Target, 4-amino-4-deoxychorismate mutase from Actinomycetes (possibly one domain of it): MATTEPNRSEPEQQLAALRAELDALDEQLLDVVRRRVEVCVRIAHHKSAHGVPMMQPHRIGVVHERAARYGERHGVDREFLRRLYDLIIEETCRVEDLVMGNTPAH

Starting binder, a nanobody (VHH) of 118 residues: QVQLVQSGGGLVQAGGSLRLSCAASVRVSSLNAAGWYRQAPGKQRELVADIFSSGVTLYADSGKGRFTISRDNAKNTVYLQMNRLKPEDTAVYYCHALNLSGPPELAWGQGTQVTVSS

Here is the predicted structure of the unmutated complex.
């Protein structure tokens, strides 16, 4: 059976379907960001319990390099990923500081 | 600003049980983490248990297998069920909550004494 010619309602349906697909991906992305932050809380507890320093500069470099290699393999812009992980790491440090540095001492 | 009001605690004999409650001024399901720390005299405050927005739980080794953290979203309350209590569990227990939905906030309850007699 031959496909029907597109019309105005069909292009609108296609755009709506693509937007729905994007919305679903955005939900996954937001959920992963939330879950990643919550893993950082668990990491902060581990660091506090075992005397591991809050700042680990070597780990920051590893995360950036991993993101850059991913972008090269999968066609995601290197500078975009660098800026993305700058924001992610900034939030990670802020959360770890909050959890480790604001525990009341008595 | 998240307000946390604790209840429960008290004196109990070794082997006994207690349930600690922590009522929040916001929906507990929206908190990134909520749970308890404890502090014994002369010791640093230590994690006891956390429950995360996802429902994932985390227990310190000292209470693993004996303590259960849970939440009741309808009552905006987090619970710590402590079973088979030992004298070593004697401490002030502090409820805490992490809220990142606005300006980042780590809130603490007022503390409640748990004393386990031998």
């Amino acid at each position: 059976m031959a496909t029907t010619e597109p019309n105005r309602s069909e292009p609108e349906q296609q755009l709506a379907a693509l937007r729905a697909e994007l919305d679903a991906l955005d939900e996954q992305l937001l959920d992963v960001v939330r879950r990643r932050v919550e893993v950082c809380v668990r990491i902060a507890h581990h660091k506090s319990a075992h005397g591991v320093p809050m700042m680990q500069p070597h780990r920051i470099g590893v995360v950036h390099e991993r993101a850059a290699r991913y972008g090269e393999r999968h066609g995601v812009d290197r500078e975009f990923l660098r800026r993305l992980y700058d924001l992610i790491i900034e939030e990670t440090c802020r959360v770890e500081d909050l959890v480790m540095g604001n525990t009341p001492a008595h | 600003q998240v307000q946390l009001v604790q209840s429960g605690g008290g004196l109990v004999q070794a082997g006994g049980s207690l349930r600690l409650s922590c009522a929040a001024s916001v929906r507990v399901s929206s908190l990134n983490a909520a749970g308890w720390y404890r502090q014994a005299p002369g010791k640093q405050r230590e994690l006891v248990a956390d429950i995360f927005s996802s429902g994932v739980t985390l227990y310190a080794d000292s209470g693993k297998g004996r303590f259960t953290i849970s939440r009741d979203n309808a009552k905006n309350t987090v619970y710590l069920q402590m079973n088979r209590l030992k004298p070593e569990d004697t401490a002030v227990y502090y409820c805490h909550a992490l809220n990142l939905s606005g300006p980042p906030e780590l809130a603490w309850g007022q503390g409640t004494q748990v004393t386990v007699s031998s």

The site is mostly helical. One stretch of the target runs from Arg34 to His45, mixing charged side chains with valines, and another presents Arg94, Val95, Leu98 and Asn102 before turning into a loop. The starting nanobody meets the first mainly with CDR2 and the second with CDR3, while framework residues reach the target's His45 and the loop. Numbering is sequential along each chain, with no antibody scheme applied.

All structures and binding outcomes here come from computer prediction, and none is measured. Each mutant is built on and compared with the baseline, meaning the best design so far.

## Mutant 1: Asn32→Leu

Asn32→Leu is worth a look, because it improves predicted binding to the target. In CDR1, the binder's Asn32 only grazes the target's Arg34 and Glu38, whereas leucine settles against Val37 and Glu38. A nonpolar side chain plausibly suits the valine and the carbon stem of the glutamate better than an amide does. The binder's Ser54 also gains backbone and side-chain hydrogen bonds to Glu38. Leu32 joins the baseline.

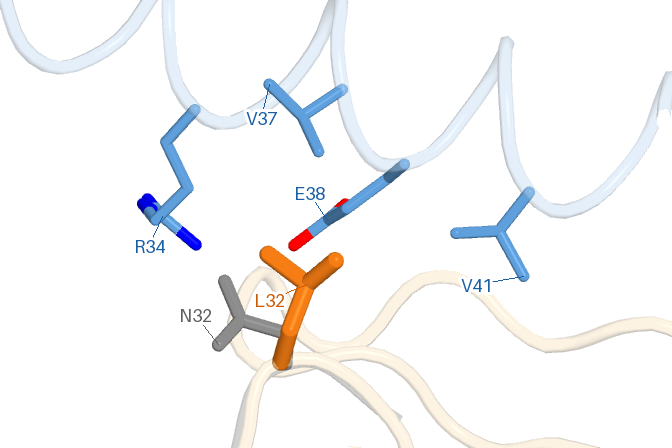
Asn32→Leu beside the target's Arg34, Val37, Glu38 and Val41, with the old side chain gray, the new one orange and target residues blue. Each close-up shows one of several predicted models, with close polar atoms joined by dashes; a bond that most other predictions lack is treated as absent in the text.

## Mutant 2: Leu32→Phe

The complex formed with the binder bearing Leu32→Phe is predicted to be looser than with the baseline. The ring keeps the target's Val37 and Glu38 and also reaches Arg34 and Val41. However, the binder's Ser53 loses its hydrogen bonds to Arg34 and Glu38, while Ser54 picks one up to Arg34. The extra bulk may disturb CDR2's polar contacts, so Leu32 stays.

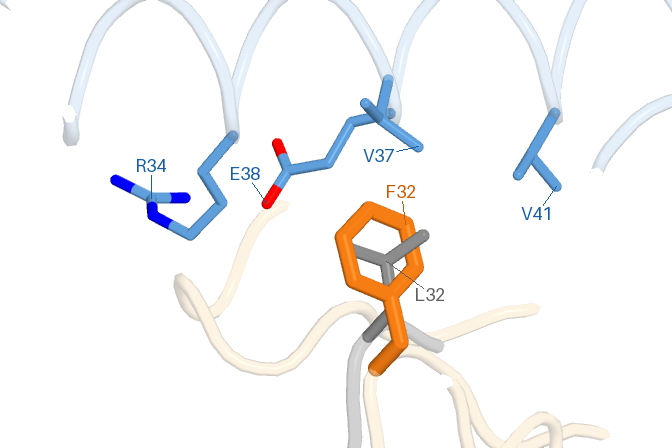
Leu32→Phe with the target's Arg34, Val37, Glu38 and Val41.

## Mutant 3: Phe52→Ile

Computationally, the binder carrying Phe52→Ile binds far less favorably than the baseline. Phe52, in CDR2, lies across the target's Glu38, Val41 and Arg42. With isoleucine, the prediction finds no reliable placement for the binder, so there are no new contacts to read. My inference is that a short, branched side chain cannot cover this helix face as a flat ring does.

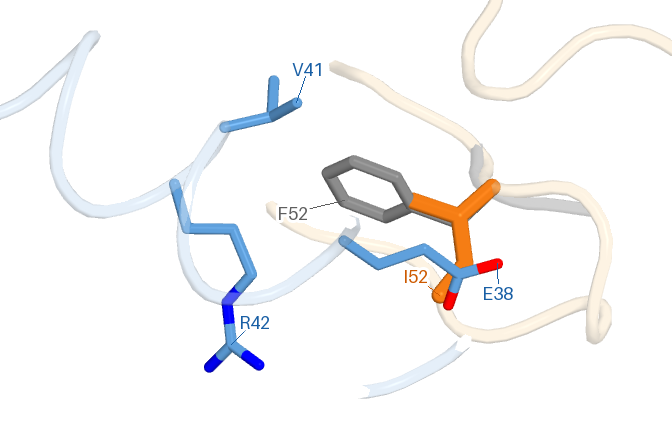
Phe52→Ile laid onto the earlier design's pose, with the target's Glu38, Val41 and Arg42.

## Mutant 4: Leu32→Val

Note on Leu32→Val: predicted binding goes down. Where leucine rests firmly on the target's Val37 and Glu38, valine only brushes those two and Val41. It is still hydrophobic, but probably too short. Taken with asparagine and phenylalanine, this suggests that position 32 needs a nonpolar side chain of about leucine's size.

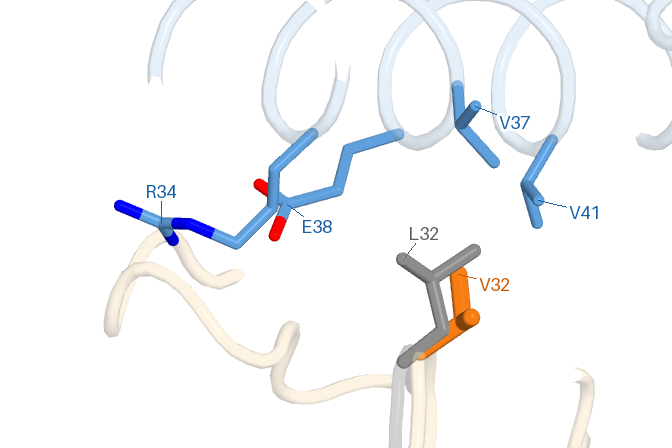
Leu32→Val with the target's Arg34, Val37, Glu38 and Val41.

## Mutant 5: Ser54→Tyr

Here's my read on Ser54→Tyr: probably a large loss in predicted affinity. The CDR2 serine touches the target's Arg35 and hydrogen bonds to Glu38 through both backbone and side chain. The mutant yields no trustworthy complex. Tyrosine has a hydroxyl too, but at the far end of a large ring, where it is unlikely to reproduce serine's close bond. Ser54 stays.

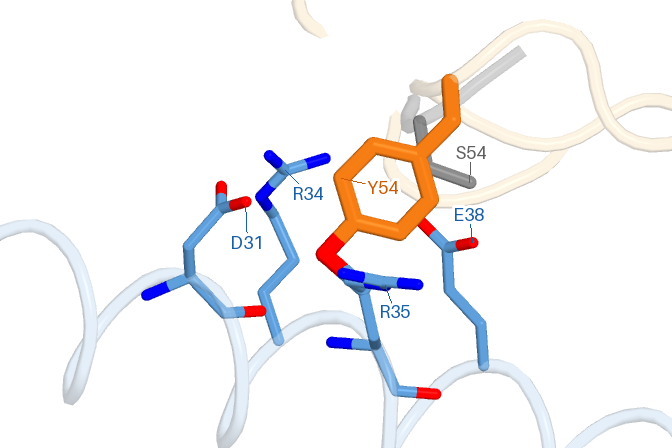
Ser54→Tyr with the target's Asp31, Arg34, Arg35 and Glu38.

## Mutant 6: Leu98→Tyr and Pro104→Leu

The pair Leu98→Tyr and Pro104→Leu is worth a look, because it impairs modelled binding. Both sit in CDR3. The binder's Leu98 contacts the target's Val41 and Leu98, and tyrosine trades Val41 for Val99. The binder's Pro104 touches Arg94, while leucine there adds a backbone hydrogen bond to it and reaches the target's Val95 and Leu98.

These richer contacts don't explain the drop. Losing Val41 or proline's stiffness could matter, but the two changes can't be separated, and neither is kept.

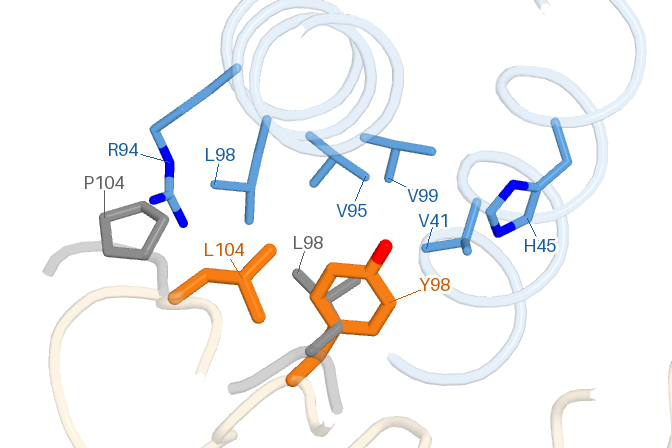
Leu98→Tyr and Pro104→Leu with the target's Val41, His45, Arg94, Val95, Leu98 and Val99.

## Mutant 7: Leu58→Tyr

With Leu58→Tyr, the modelled complex is likely tighter than the baseline's. In the baseline, this CDR2 leucine contacts only the target's Arg42, but tyrosine spans Arg42 and His45. Aromatic rings pair well with the flat groups of arginine and histidine, which may explain the gain even though the binder's framework Tyr37 gives up its hydrogen bond and packing with His45. Tyr58 is carried forward.

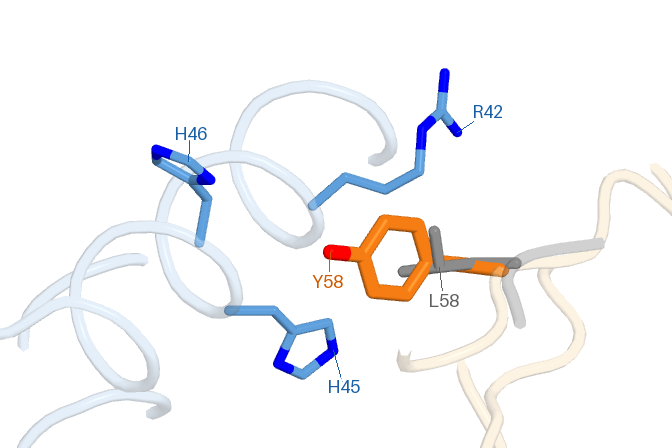
Leu58→Tyr with the target's Arg42, His45 and His46.

## Mutant 8: Phe52→Tyr and Leu98→Pro

In the computation, the binder carrying Phe52→Tyr and Leu98→Pro binds much more poorly than the baseline. No dependable arrangement emerges to replace Phe52's hold on the target's Glu38, Val41 and Arg42, or the contact between the two chains' Leu98 residues. The added hydroxyl might not fit, or proline might distort CDR3. Either could be responsible, and both are dropped.

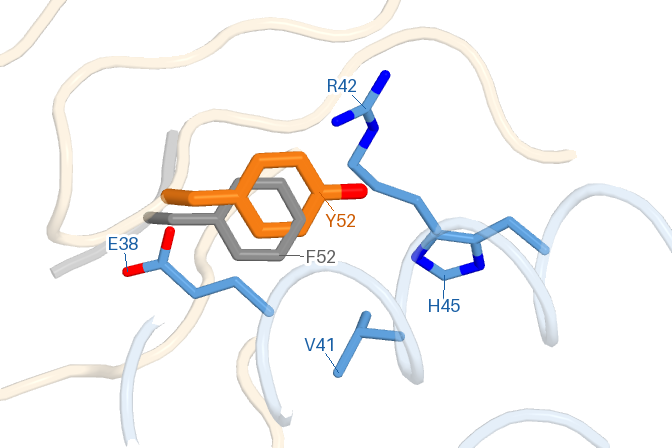
Phe52→Tyr with the target's Glu38, Val41, Arg42 and His45.

## Mutant 9: Asp50→Gly and Leu100→Tyr

Note on Asp50→Gly with Leu100→Tyr: computed binding falls. Glycine removes CDR2's hydrogen bond to the target's His45, although the binder's Tyr37 regains its own. In CDR3, Leu100 only skims the target, while tyrosine hydrogen bonds to Glu91 and lies against it, Arg94, Val95 and Leu98.

Elsewhere, the binder's Leu32 loses Glu38, and Ser53 loses its bonds to Arg34 and Glu38 as Ser54 gains one to Arg34. These losses may outweigh the tyrosine's new contacts, but neither change is tested alone. The baseline stands.

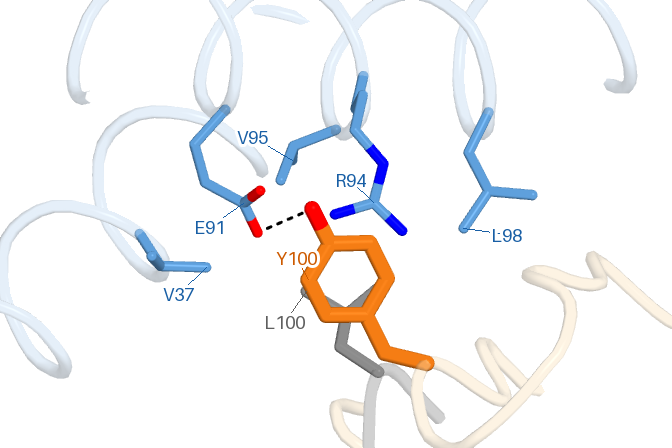
Leu100→Tyr with the target's Val37, Glu91, Arg94, Val95 and Leu98.

## Mutant 10: Phe52→Arg and Glu105→Phe

My read on Phe52→Arg with Glu105→Phe: probably a steep loss in predicted affinity. The model cannot dock this mutant convincingly. Arginine replaces the ring on the target's Val41 and brings positive charge near Arg42, which Glu38 may not offset. The binder's Glu105, in CDR3, has only a glancing contact with the target's Leu98 in the baseline. I suspect position 52 given mutant 3, though this pair can't prove it.

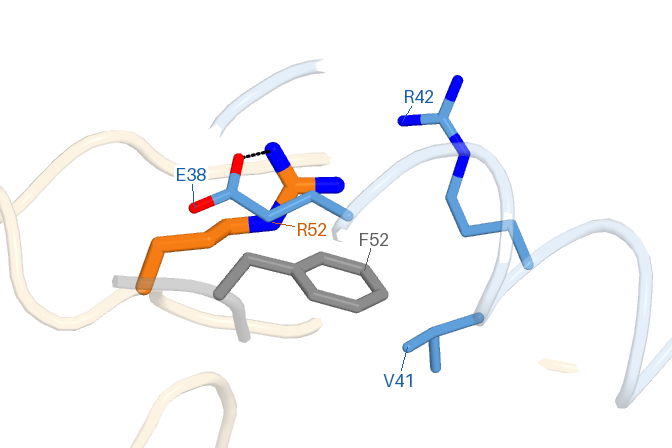
Phe52→Arg with the target's Glu38, Val41 and Arg42.

## Mutant 11: Ser54→Thr and Leu98→Val

Ser54→Thr with Leu98→Val is worth a look, because it sharply impairs predicted binding. Both changes seem conservative, yet the binder has no credible placement. Threonine adds a methyl where serine bonds closely to the target's Glu38, and valine shortens the side chain that reaches the target's Leu98. Crowding at one spot or a gap at the other could be the cause. Neither is kept.

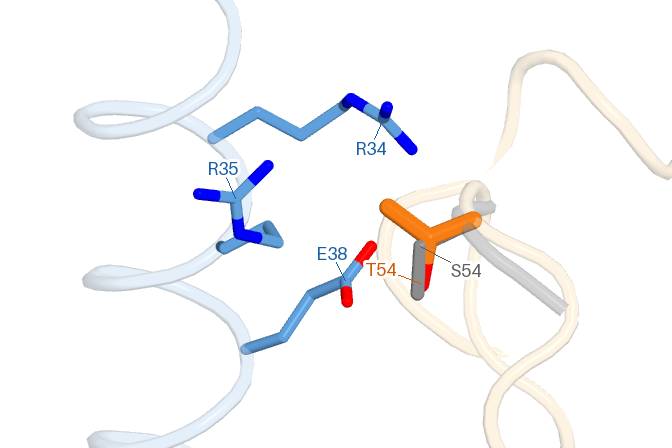
Ser54→Thr laid onto the earlier design's pose, with the target's Arg34, Arg35 and Glu38.

## Mutant 12: Phe52→Leu

The complex with the binder bearing Phe52→Leu is expected to be far looser than with the baseline. Leucine keeps the target's Glu38 and Arg42 but loses Val41. The binder's Leu32 shifts from Glu38 to Val41, its Leu106 leaves the target's Leu98, and its Tyr37 regains a bond to His45. As with isoleucine, hydrophobicity alone seems a poor substitute for the ring's shape.

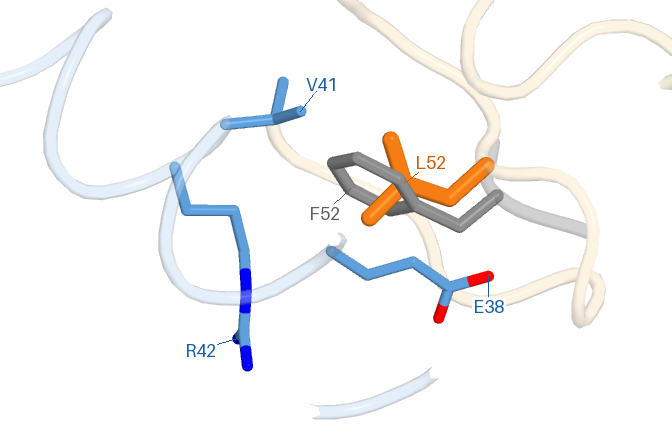
Phe52→Leu with the target's Glu38, Val41 and Arg42.

## Mutant 13: Ser53→Gly and Leu106→Pro

Computationally, the binder carrying Ser53→Gly and Leu106→Pro binds favorably compared with the baseline. Glycine gives up serine's hydrogen bond to the target's Arg34 but keeps the backbone bond to Glu38. In CDR3, proline loses leucine's contacts with the target's Leu98 and Asn102, and the binder's Pro104 leaves Arg94. The binder's Tyr37 now touches and hydrogen bonds to Asn102.

With so much lost, the contacts don't readily explain the gain, and a shift in loop shape is only a guess. Both changes enter the baseline.

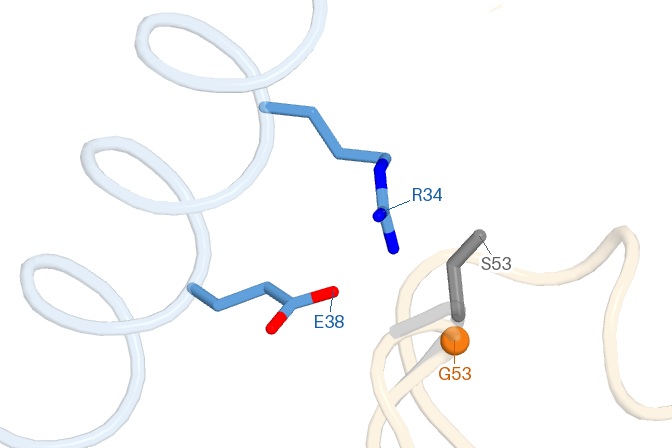
Ser53→Gly with the target's Arg34 and Glu38.

## Mutant 14: Phe52→Ile and Tyr58→Leu

Note on Phe52→Ile with Tyr58→Leu: predicted binding goes down steeply. This removes both CDR2 rings, which together cover the target's Glu38, Val41, Arg42 and His45, and the prediction cannot settle on a complex. That fits mutants 3 and 7, where each of these aliphatic residues fares worse than the ring. Both rings stay.

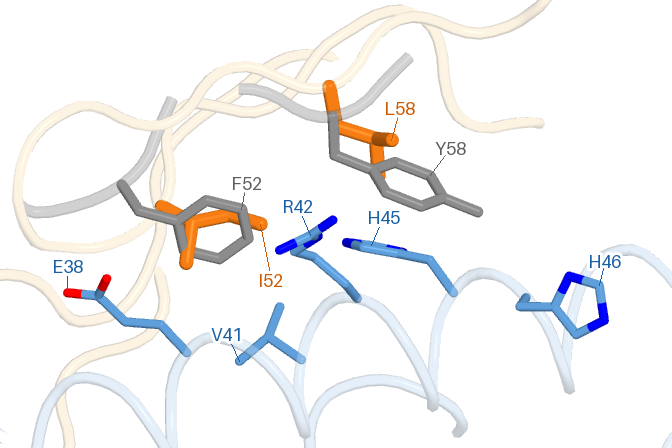
Phe52→Ile and Tyr58→Leu with the target's Glu38, Val41, Arg42, His45 and His46.

## Mutant 15: Ser29→Glu and Pro106→Glu

Here's my read on Ser29→Glu with Pro106→Glu: probably a gain in predicted affinity. Position 29, in CDR1, makes no lasting target contact before or after. Pro106 makes none either, but glutamate there lies against the target's Leu98 and hydrogen bonds to Asn102, using both its carbon stem and polar tip.

The binder's Glu105 also forms a salt bridge with Arg94, its Leu100 meets Val95, and its Gln44 touches Ala105. The contacts point toward position 106, but nothing isolates it. Both glutamates are kept.

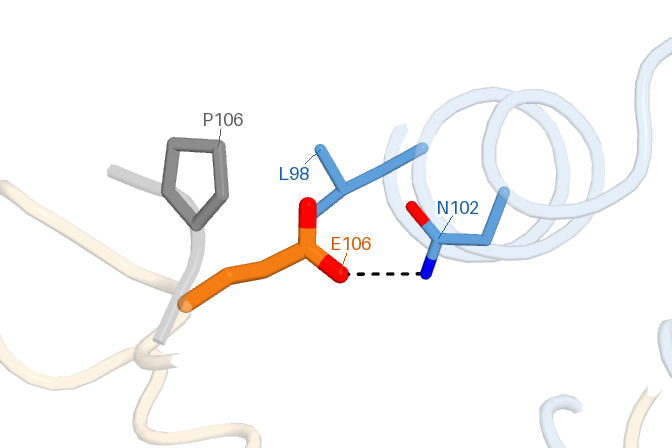
Pro106→Glu with the target's Leu98 and Asn102.

## Mutant 16: Phe52→Leu and Glu105→Gln

Phe52→Leu with Glu105→Gln is worth a look, because it greatly weakens modelled binding. Leucine reaches the target's Glu38, Val41 and Arg42 this time, so touching the same residues is apparently no guarantee of an equal fit. Neutral glutamine reduces the Arg94 salt bridge to a hydrogen bond and loses the target's Leu98.

The binder's Leu32 again moves from Glu38 to Val41, Tyr58 loses Arg42, and Leu100 loses Val95. Since Phe52→Leu is very costly alone, the charge's share is unclear. Neither change is kept.

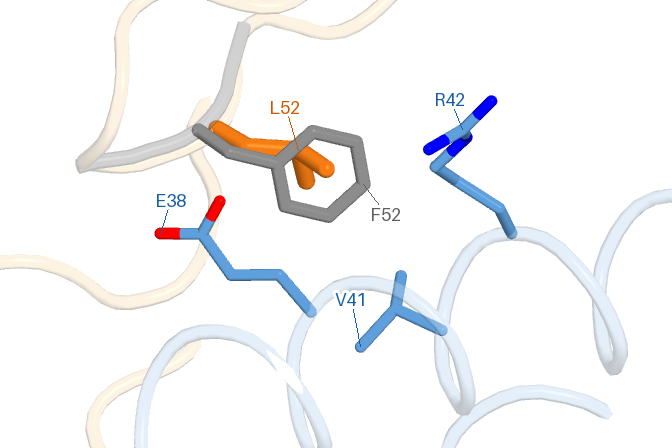
Phe52→Leu with the target's Glu38, Val41 and Arg42.

## What the predictions favor

The best design is mutant 15: QVQLVQSGGGLVQAGGSLRLSCAASVRVESLLAAGWYRQAPGKQRELVADIFGSGVTYYADSGKGRFTISRDNAKNTVYLQMNRLKPEDTAVYYCHALNLSGPPEEAWGQGTQVTVSS

It differs from the start by Ser29→Glu, Asn32→Leu, Ser53→Gly, Leu58→Tyr and Leu106→Glu. Its predicted binding is far better, and its interface is modelled with confidence.

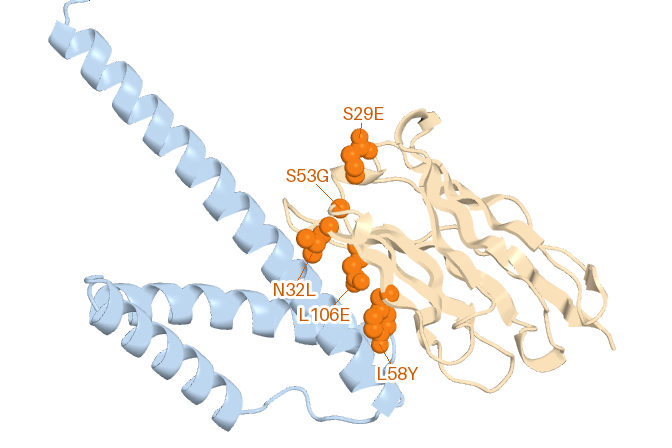
The whole final complex, with the target pale blue, the binder pale orange and side chains that differ from the start as orange spheres.

On the target's Arg34 to His45 stretch, the predictions favor phenylalanine at binder position 52 over Glu38, Val41 and Arg42, tyrosine at 58 against Arg42 and His45, and a medium-sized hydrophobe, leucine, at 32 beside Val37. The best design also holds Glu38 with small residues, Gly53 and Ser54, and bonds to His45 through Asp50.

On the other stretch, the favored binder sets Leu100 against Val95, Glu105 against Arg94, and Glu106 and Tyr37 against Asn102. The evidence here is softer, because the CDR3 changes all come in pairs.

The predictions argue most strongly against replacing Phe52 or putting a bulky residue at 54. They also disfavor going larger or smaller at 32, and every mutant that replaces the binder's Leu98 fares worse, though always alongside another change. Avoid chasing extra contacts at the expense of CDR2's fit around the target's Glu38.